Q: The target is a zinc-ribbon domain-containing protein from an Anaerolineales bacterium.

Target sequence: MYTVAMFIIFGTRTREKVTGERQFYCSKCGTKRDGKQKQIGKWFTLFFIPIFQYEKMGEFVECEVCHRAYKSFEGG

Starting nanobody, numbered sequentially along the chain: QVQLQESGGGLVQAGGSLRLSCAASGSISKIYAMTWYRQAPGKQREWVATMYFKGMTDYASSVEGRFTLSRDNAKNTVYLQMNSLKPEDTAVYYCNLVDEYGEYWGQGTQVTVSS

Predicted starting complex, target first:
């Protein structure tokens, strides 16, 4: 008789996610641009699937044209 | 597995300059941040400066204006230019790297600033 043990696979992954979009003044482009608001965080994974963020590492806004990033509370 | 190698530490007179390097090697995935910390004997480890993967930098108030981060993307290397050094900057400086799957620490490099 054999007992089958069930394994739970869990881990962590650092990733960025888009949290919003807005117009802002891009200092590199010198004009108003659309930007993506992004957040970097560490996520708990279960069976390699990100389930929830357990640590916020930072946030920024990224110009969709030149891709320069700015600290989000004082964007470009 | 990622290995970090700090270099550029040493003894310098107050008011002088040093440039620290942190070179990353091994099986590196997408790098999100490279950070310098320092620890003087008998004190808690102190955050110094962070370079984010998009090139944004942030500095502790105690070093802002005197220390400058830069990087060489081709070499996965971050540099800390330390100018106008003071005796209170004396510490072991550690490099930290966060990539997609892990967080890694270097062995540290000693910086000693004499009066």

A: All structures and outcomes here are computed predictions, not measurements.

Q: The first mutant makes Y32H and V98T in the binder. Y32 in CDR1 rests against target T14, R15 and I40, and V98 in CDR3 against target T14, K42 and M57. How does predicted affinity change?

A: It falls, so the starting design remains the baseline. No reliable pose emerges. Both replacements make a packing side chain more polar, which may be the cost, but their effects cannot be separated.

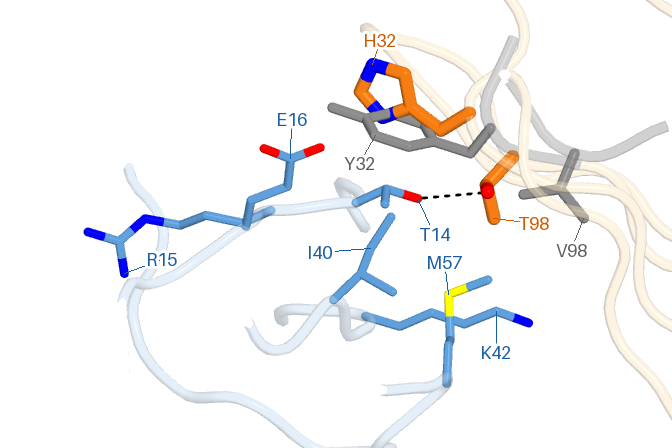
Y32H and V98T near target T14, R15, I40, K42 and M57, with old side chains gray, new ones orange and target residues blue. The close-ups each come from a single predicted structure, whose polar contacts are dashed; only those that persist from model to model count as bonds in the text.

Q: Binder Y101 in CDR3 lies against target R13. How would you characterise binding with Y101I?

A: Predicted binding is impaired, and tyrosine stays. The mutant's placement is uncertain, but a flat ring plausibly covers arginine better than a branched aliphatic group does.

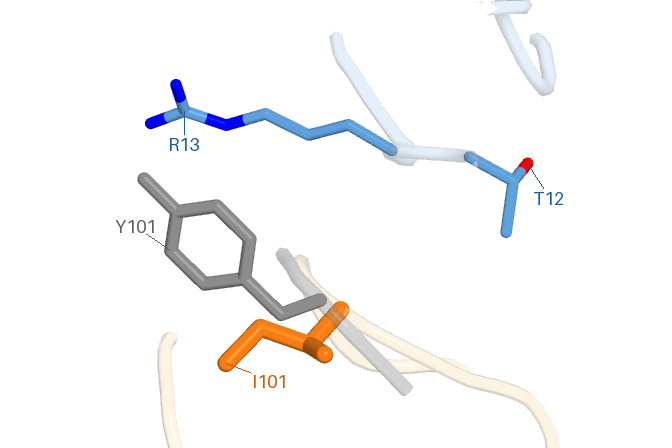
Y101I beside target T12 and R13.

Q: Binder D99 in CDR3 only grazes target T14. Would you expect D99E to destabilise the complex?

A: No, the complex is predicted to be stabilised, and this mutant becomes the baseline. Glutamate keeps the charge and adds length, yet still only grazes T14, so the contacts do not explain the gain.

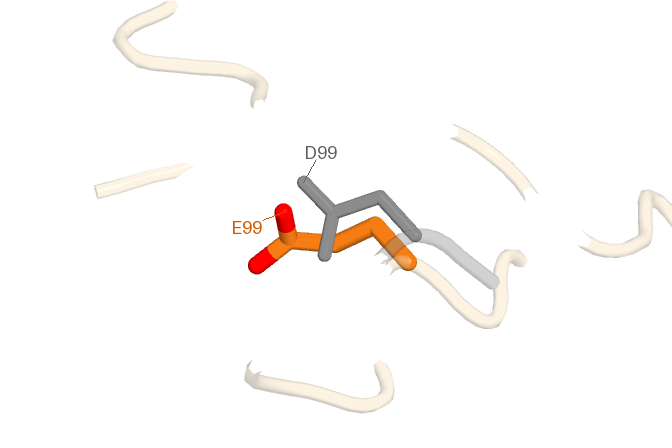
D99E, with no target residue near enough to draw.

Q: Binder E100 in CDR3 packs against target R13, forms a salt bridge with it, and shares a backbone-to-backbone hydrogen bond with target T14. Which way does E100K shift affinity?

A: Sharply downward in the prediction, so E100 stays. There is no dependable pose to inspect. Reversing the charge probably turns attraction to R13 into repulsion.

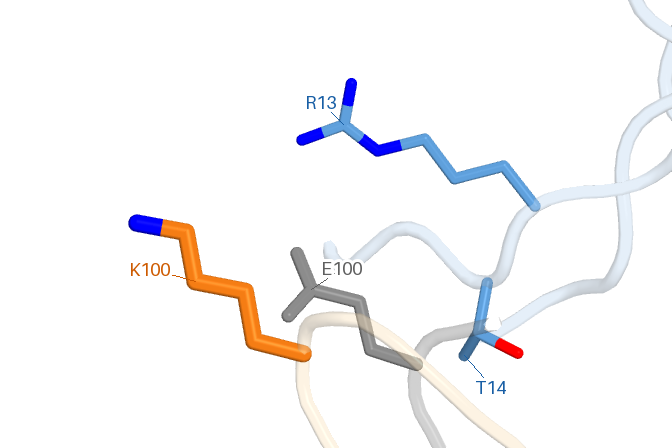
E100K beside target R13 and T14.

Q: Which direction does binding move with Y32W, at the CDR1 tyrosine that contacts target T14, R15 and I40?

A: Predicted binding moves upward, and W32 joins the baseline. Tryptophan keeps those contacts, reaches target E16 and hydrogen-bonds to the T14 backbone. Its broader ring and NH donor seem to outweigh the loss of a salt bridge between binder K30 and target E16.

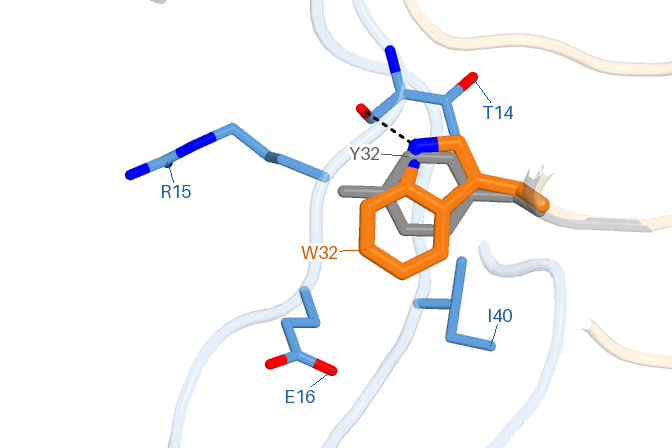
Y32W among target T14, R15, E16 and I40.

Q: In CDR2, Y52 sits against target I40 and G58 and hydrogen-bonds to the backbone of target M57, while binder T57 just brushes target K71. If Y52W and T57A were the only differences from the baseline, would binding remain the same?

A: No, it is predicted to increase, and both replacements carry forward. W52 gives up the hydrogen bond but packs against I40, M57 and G58, while A57 still only brushes K71. A larger ring may suit this mostly nonpolar patch, though neither replacement is tested alone.

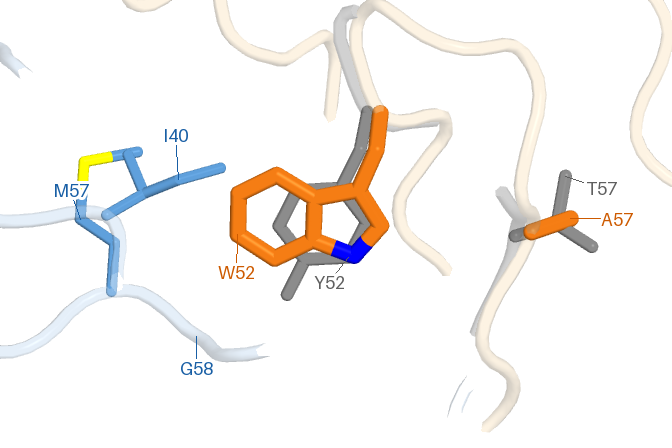
Y52W and T57A with target I40, M57 and G58.

Q: Binder V98 nestles against target T14, K42 and M57. What happens to predicted affinity with V98W?

A: It falls steeply, and valine is kept. The mutant cannot be placed with confidence. Tryptophan is probably too bulky for the space valine fills.

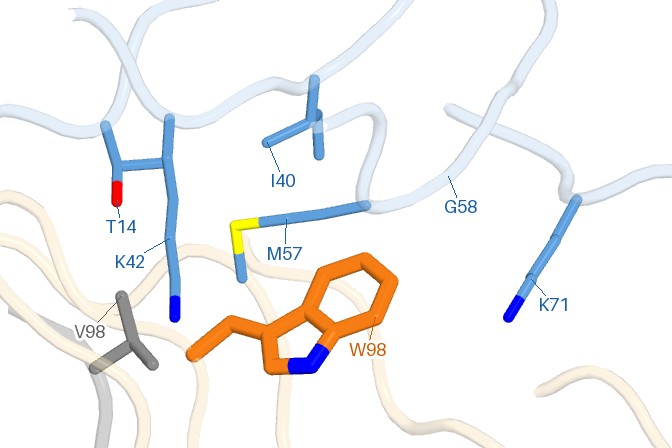
V98W among target T14, I40, K42, M57, G58 and K71.

Q: In CDR2, F53 contacts target I40 and F60, and D58 lies against target K71 in a salt bridge. What is the binding outcome of F53M with D58N?

A: Predicted binding is severely impaired, and neither is kept. M53 finds no stable contact, and N58 hardly reaches K71. Binder K54 also shifts, losing a hydrogen bond to the backbone of target H67, gaining a salt bridge with target E16 and contact with F60, and approaching the like charge of target K38. Losing the aromatic packing, the K71 charge pair or both could explain the drop.

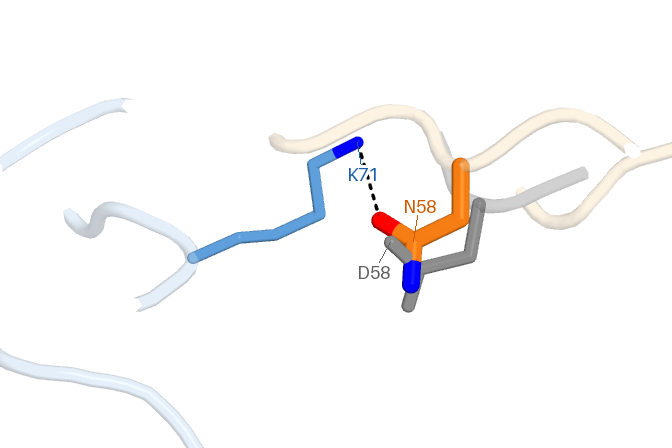
D58N beside target K71.

Q: Binder A57 has only a glancing contact with target K71, and binder Y101 leans on target R13. Would A57P with Y101R destabilise the complex?

A: Yes, the prediction is strong destabilisation, so the baseline stands. No clear pose results. Proline may strain the CDR2 backbone, and the new arginine may repel R13, but this pair alone cannot apportion the damage.

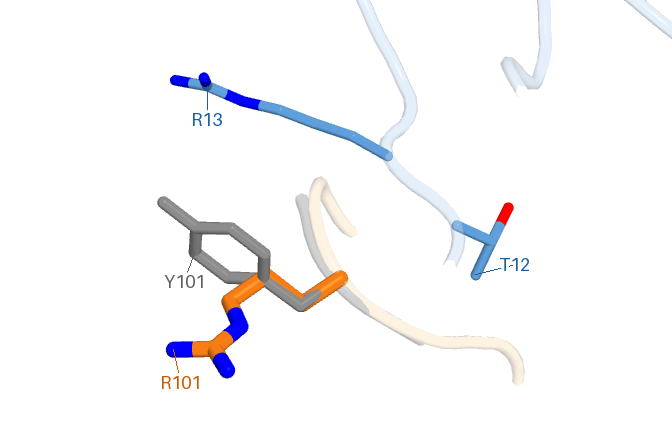
Y101R, laid onto the earlier design's pose, beside target T12 and R13.

Q: Binder W32 covers target T14, R15, E16 and I40 and hydrogen-bonds to the T14 backbone. M56 in CDR2 touches target F60, A69 and Y70. Where do W32H and M56L together send affinity?

A: Far downward, as modelled, and both are dropped. The new contacts are uncertain. Histidine offers less surface than tryptophan and leucine less reach than methionine, so either could loosen the packing.

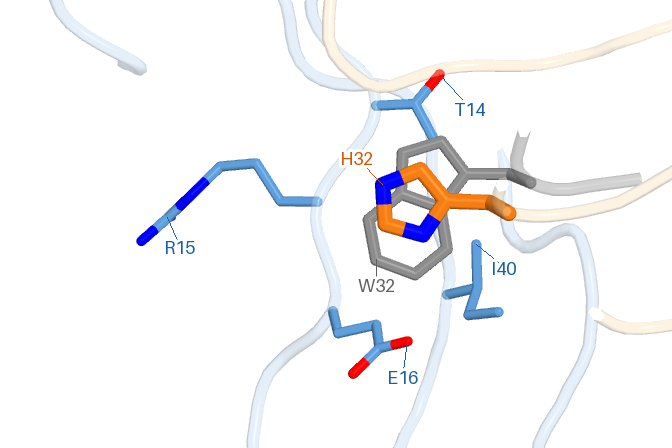
W32H among target T14, R15, E16 and I40.

Q: Which way does binding move with Y101R alone, replacing the ring that rests on target R13?

A: Predicted binding moves downward, so Y101 remains. R101 leaves R13 and only skims target T12, consistent with like charges avoiding each other. The loss is smaller than with A57P included, suggesting that proline adds its own penalty.

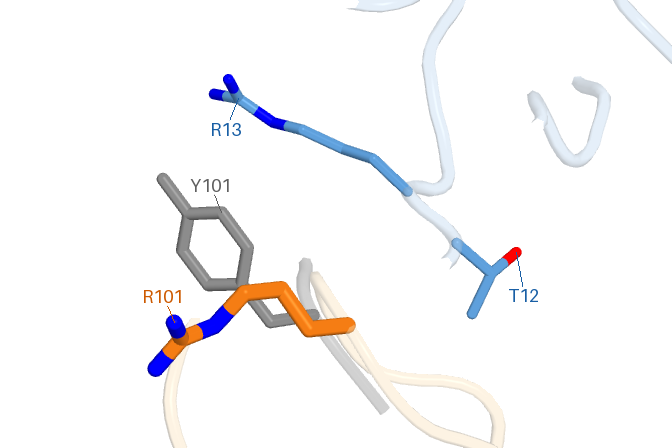
Y101R beside target T12 and R13.

Q: Binder W52 lies across target I40, M57 and G58. With W52A as the only difference, would binding hold steady?

A: No, it is predicted to decrease greatly, and W52 stays. The mutant has no trustworthy pose. Alanine's methyl group probably leaves bare most of the patch that the ring covers.

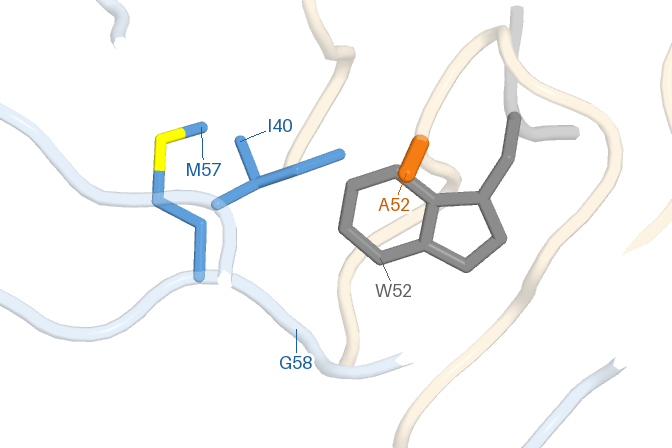
W52A beside target I40, M57 and G58.

Q: Binder W32 spans target T14 through E16 and I40, while binder M56 meets target F60, A69 and Y70. How does predicted affinity respond to W32E with M56N?

A: It drops sharply, leaving the baseline unchanged. No convincing pose appears. Both replacements trade nonpolar surface for polar groups, and E32 might also repel target E16, though the individual costs are unknown.

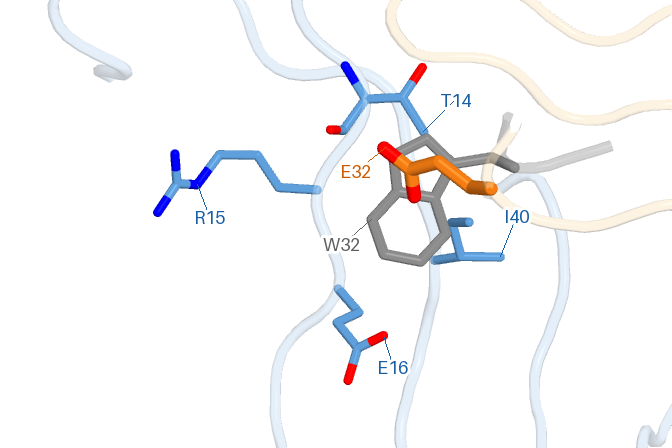
W32E among target T14, R15, E16 and I40.

Q: How does binding fare with M56V alone, at that same methionine against target F60, A69 and Y70?

A: It is predicted to weaken, so methionine is retained. Valine keeps only the A69 contact and is probably too short to reach the two aromatic residues.

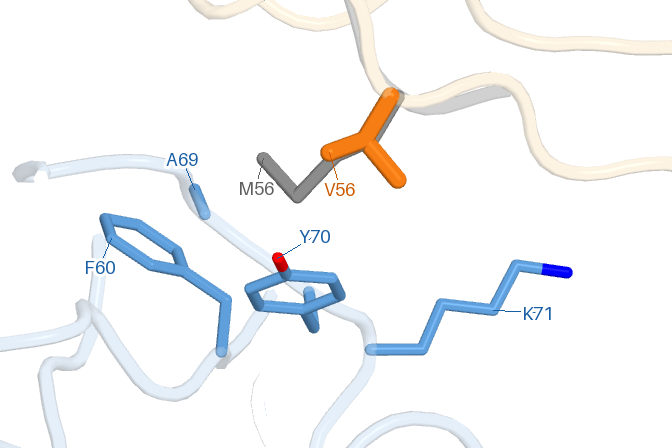
M56V near target F60, A69, Y70 and K71.

Q: Binder E100 still pairs with target R13 and bonds to the T14 backbone. Would you expect E100K to destabilise the complex on the present baseline?

A: Yes, it is again predicted to be greatly destabilised, with no reliable pose, and E100 stays. The replacements adopted since the earlier attempt apparently cannot offset a positive charge facing R13.

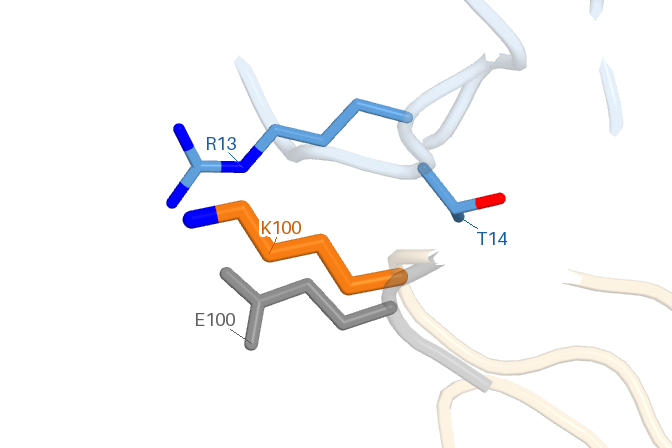
E100K, laid onto the earlier design's pose, beside target R13 and T14.

Q: Binder K54 in CDR2 forms a salt bridge with target E62, hydrogen-bonds to the H67 backbone and touches A69. Binder Y101 rests on target R13. In which direction do K54Y and Y101W shift affinity?

A: Upward, by prediction, and this mutant becomes the baseline. Y54 trades the lysine's polar bonds for packing against target F60, A69 and K71, while W101 stays on R13. Binder F53 gains contact with A69, and binder M56 loses F60, A69 and Y70. Tyrosine may take over part of methionine's role, and tryptophan may cover R13 better, but the gain belongs to the pair.

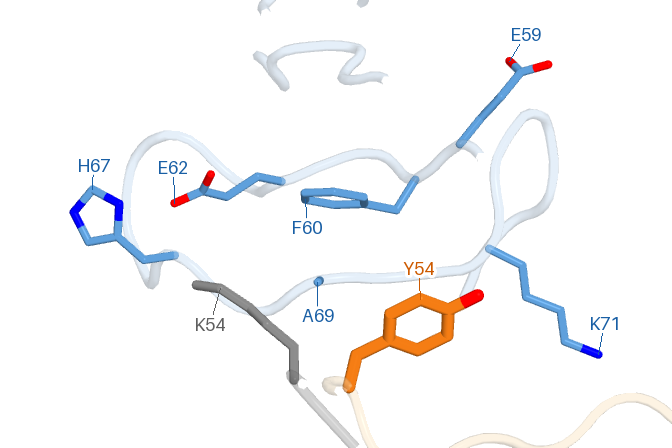
K54Y among target E59, F60, E62, H67, A69 and K71.

Q: Binder D58 forms a salt bridge with target K71, and binder W101 lies on target R13. Where does binding go with D58G and W101R?

A: Predicted binding goes far down, and neither replacement is adopted. The pose is unresolved. Glycine removes a charge partner for K71 while arginine puts a like charge near R13, and both may contribute.

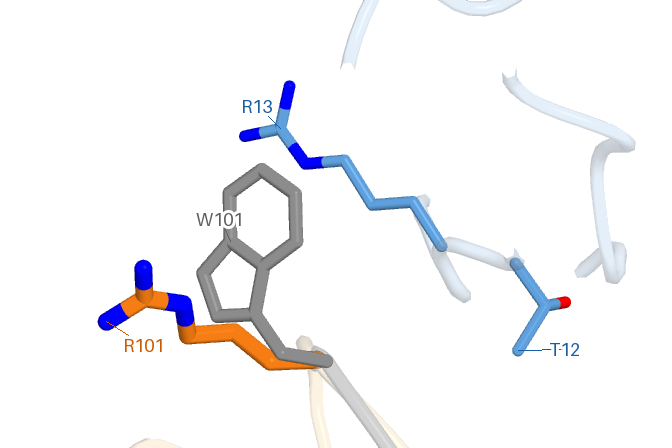
W101R, laid onto the earlier design's pose, beside target T12 and R13.

Q: Which design comes out best overall?

A: The one carrying Y32W, Y52W, K54Y, T57A, D99E and Y101W. Its predicted binding is far better than the starting design's, although confidence in the modelled interface is only moderate.

Final sequence: QVQLQESGGGLVQAGGSLRLSCAASGSISKIWAMTWYRQAPGKQREWVATMWFYGMADYASSVEGRFTLSRDNAKNTVYLQMNSLKPEDTAVYYCNLVEEWGEYWGQGTQVTVSS

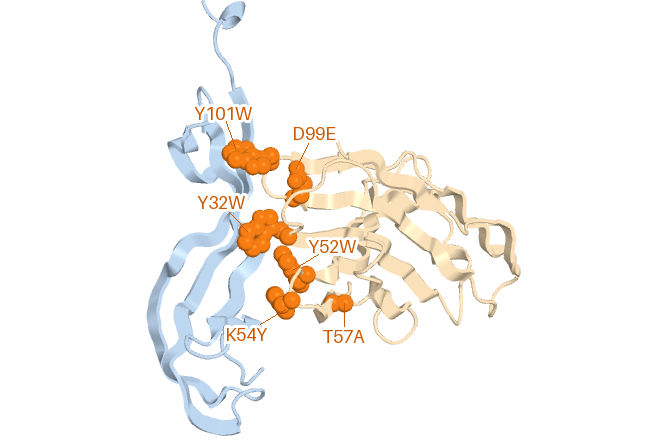
The whole final complex, with the target pale blue, the binder pale orange and side chains that differ from the start as orange spheres.

Q: What does this target want from a binder?

A: The predictions favor broad aromatic side chains over the target's strands. Tryptophan at binder position 32 covers target T14 through E16 and I40 and bonds to the backbone, while tryptophan at 52 covers target I40, M57 and G58. Binder F53 and Y54 extend the packing to target F60 and A69, though each position is only varied alongside another. Position 101 favors an aromatic ring against target R13, and 98 suits a compact nonpolar residue such as valine.

They also favor acidic partners for the target's positive charges: binder E100 for R13, D58 for K71 and E103 for K42. The evidence is strongest for E100, since D58 changes only in pairs and E103 is never varied. Glutamate is preferred to aspartate at 99, for no visible reason.

The predictions argue against positive charge at binder 100 or 101, great bulk at 98 and a tiny side chain at 52. Valine at 56 is unfavorable where methionine reaches target F60 and Y70, although M56 rests on target K71 in the final design. Paired replacements also suggest avoiding proline at binder 57 and smaller, more polar residues at 32.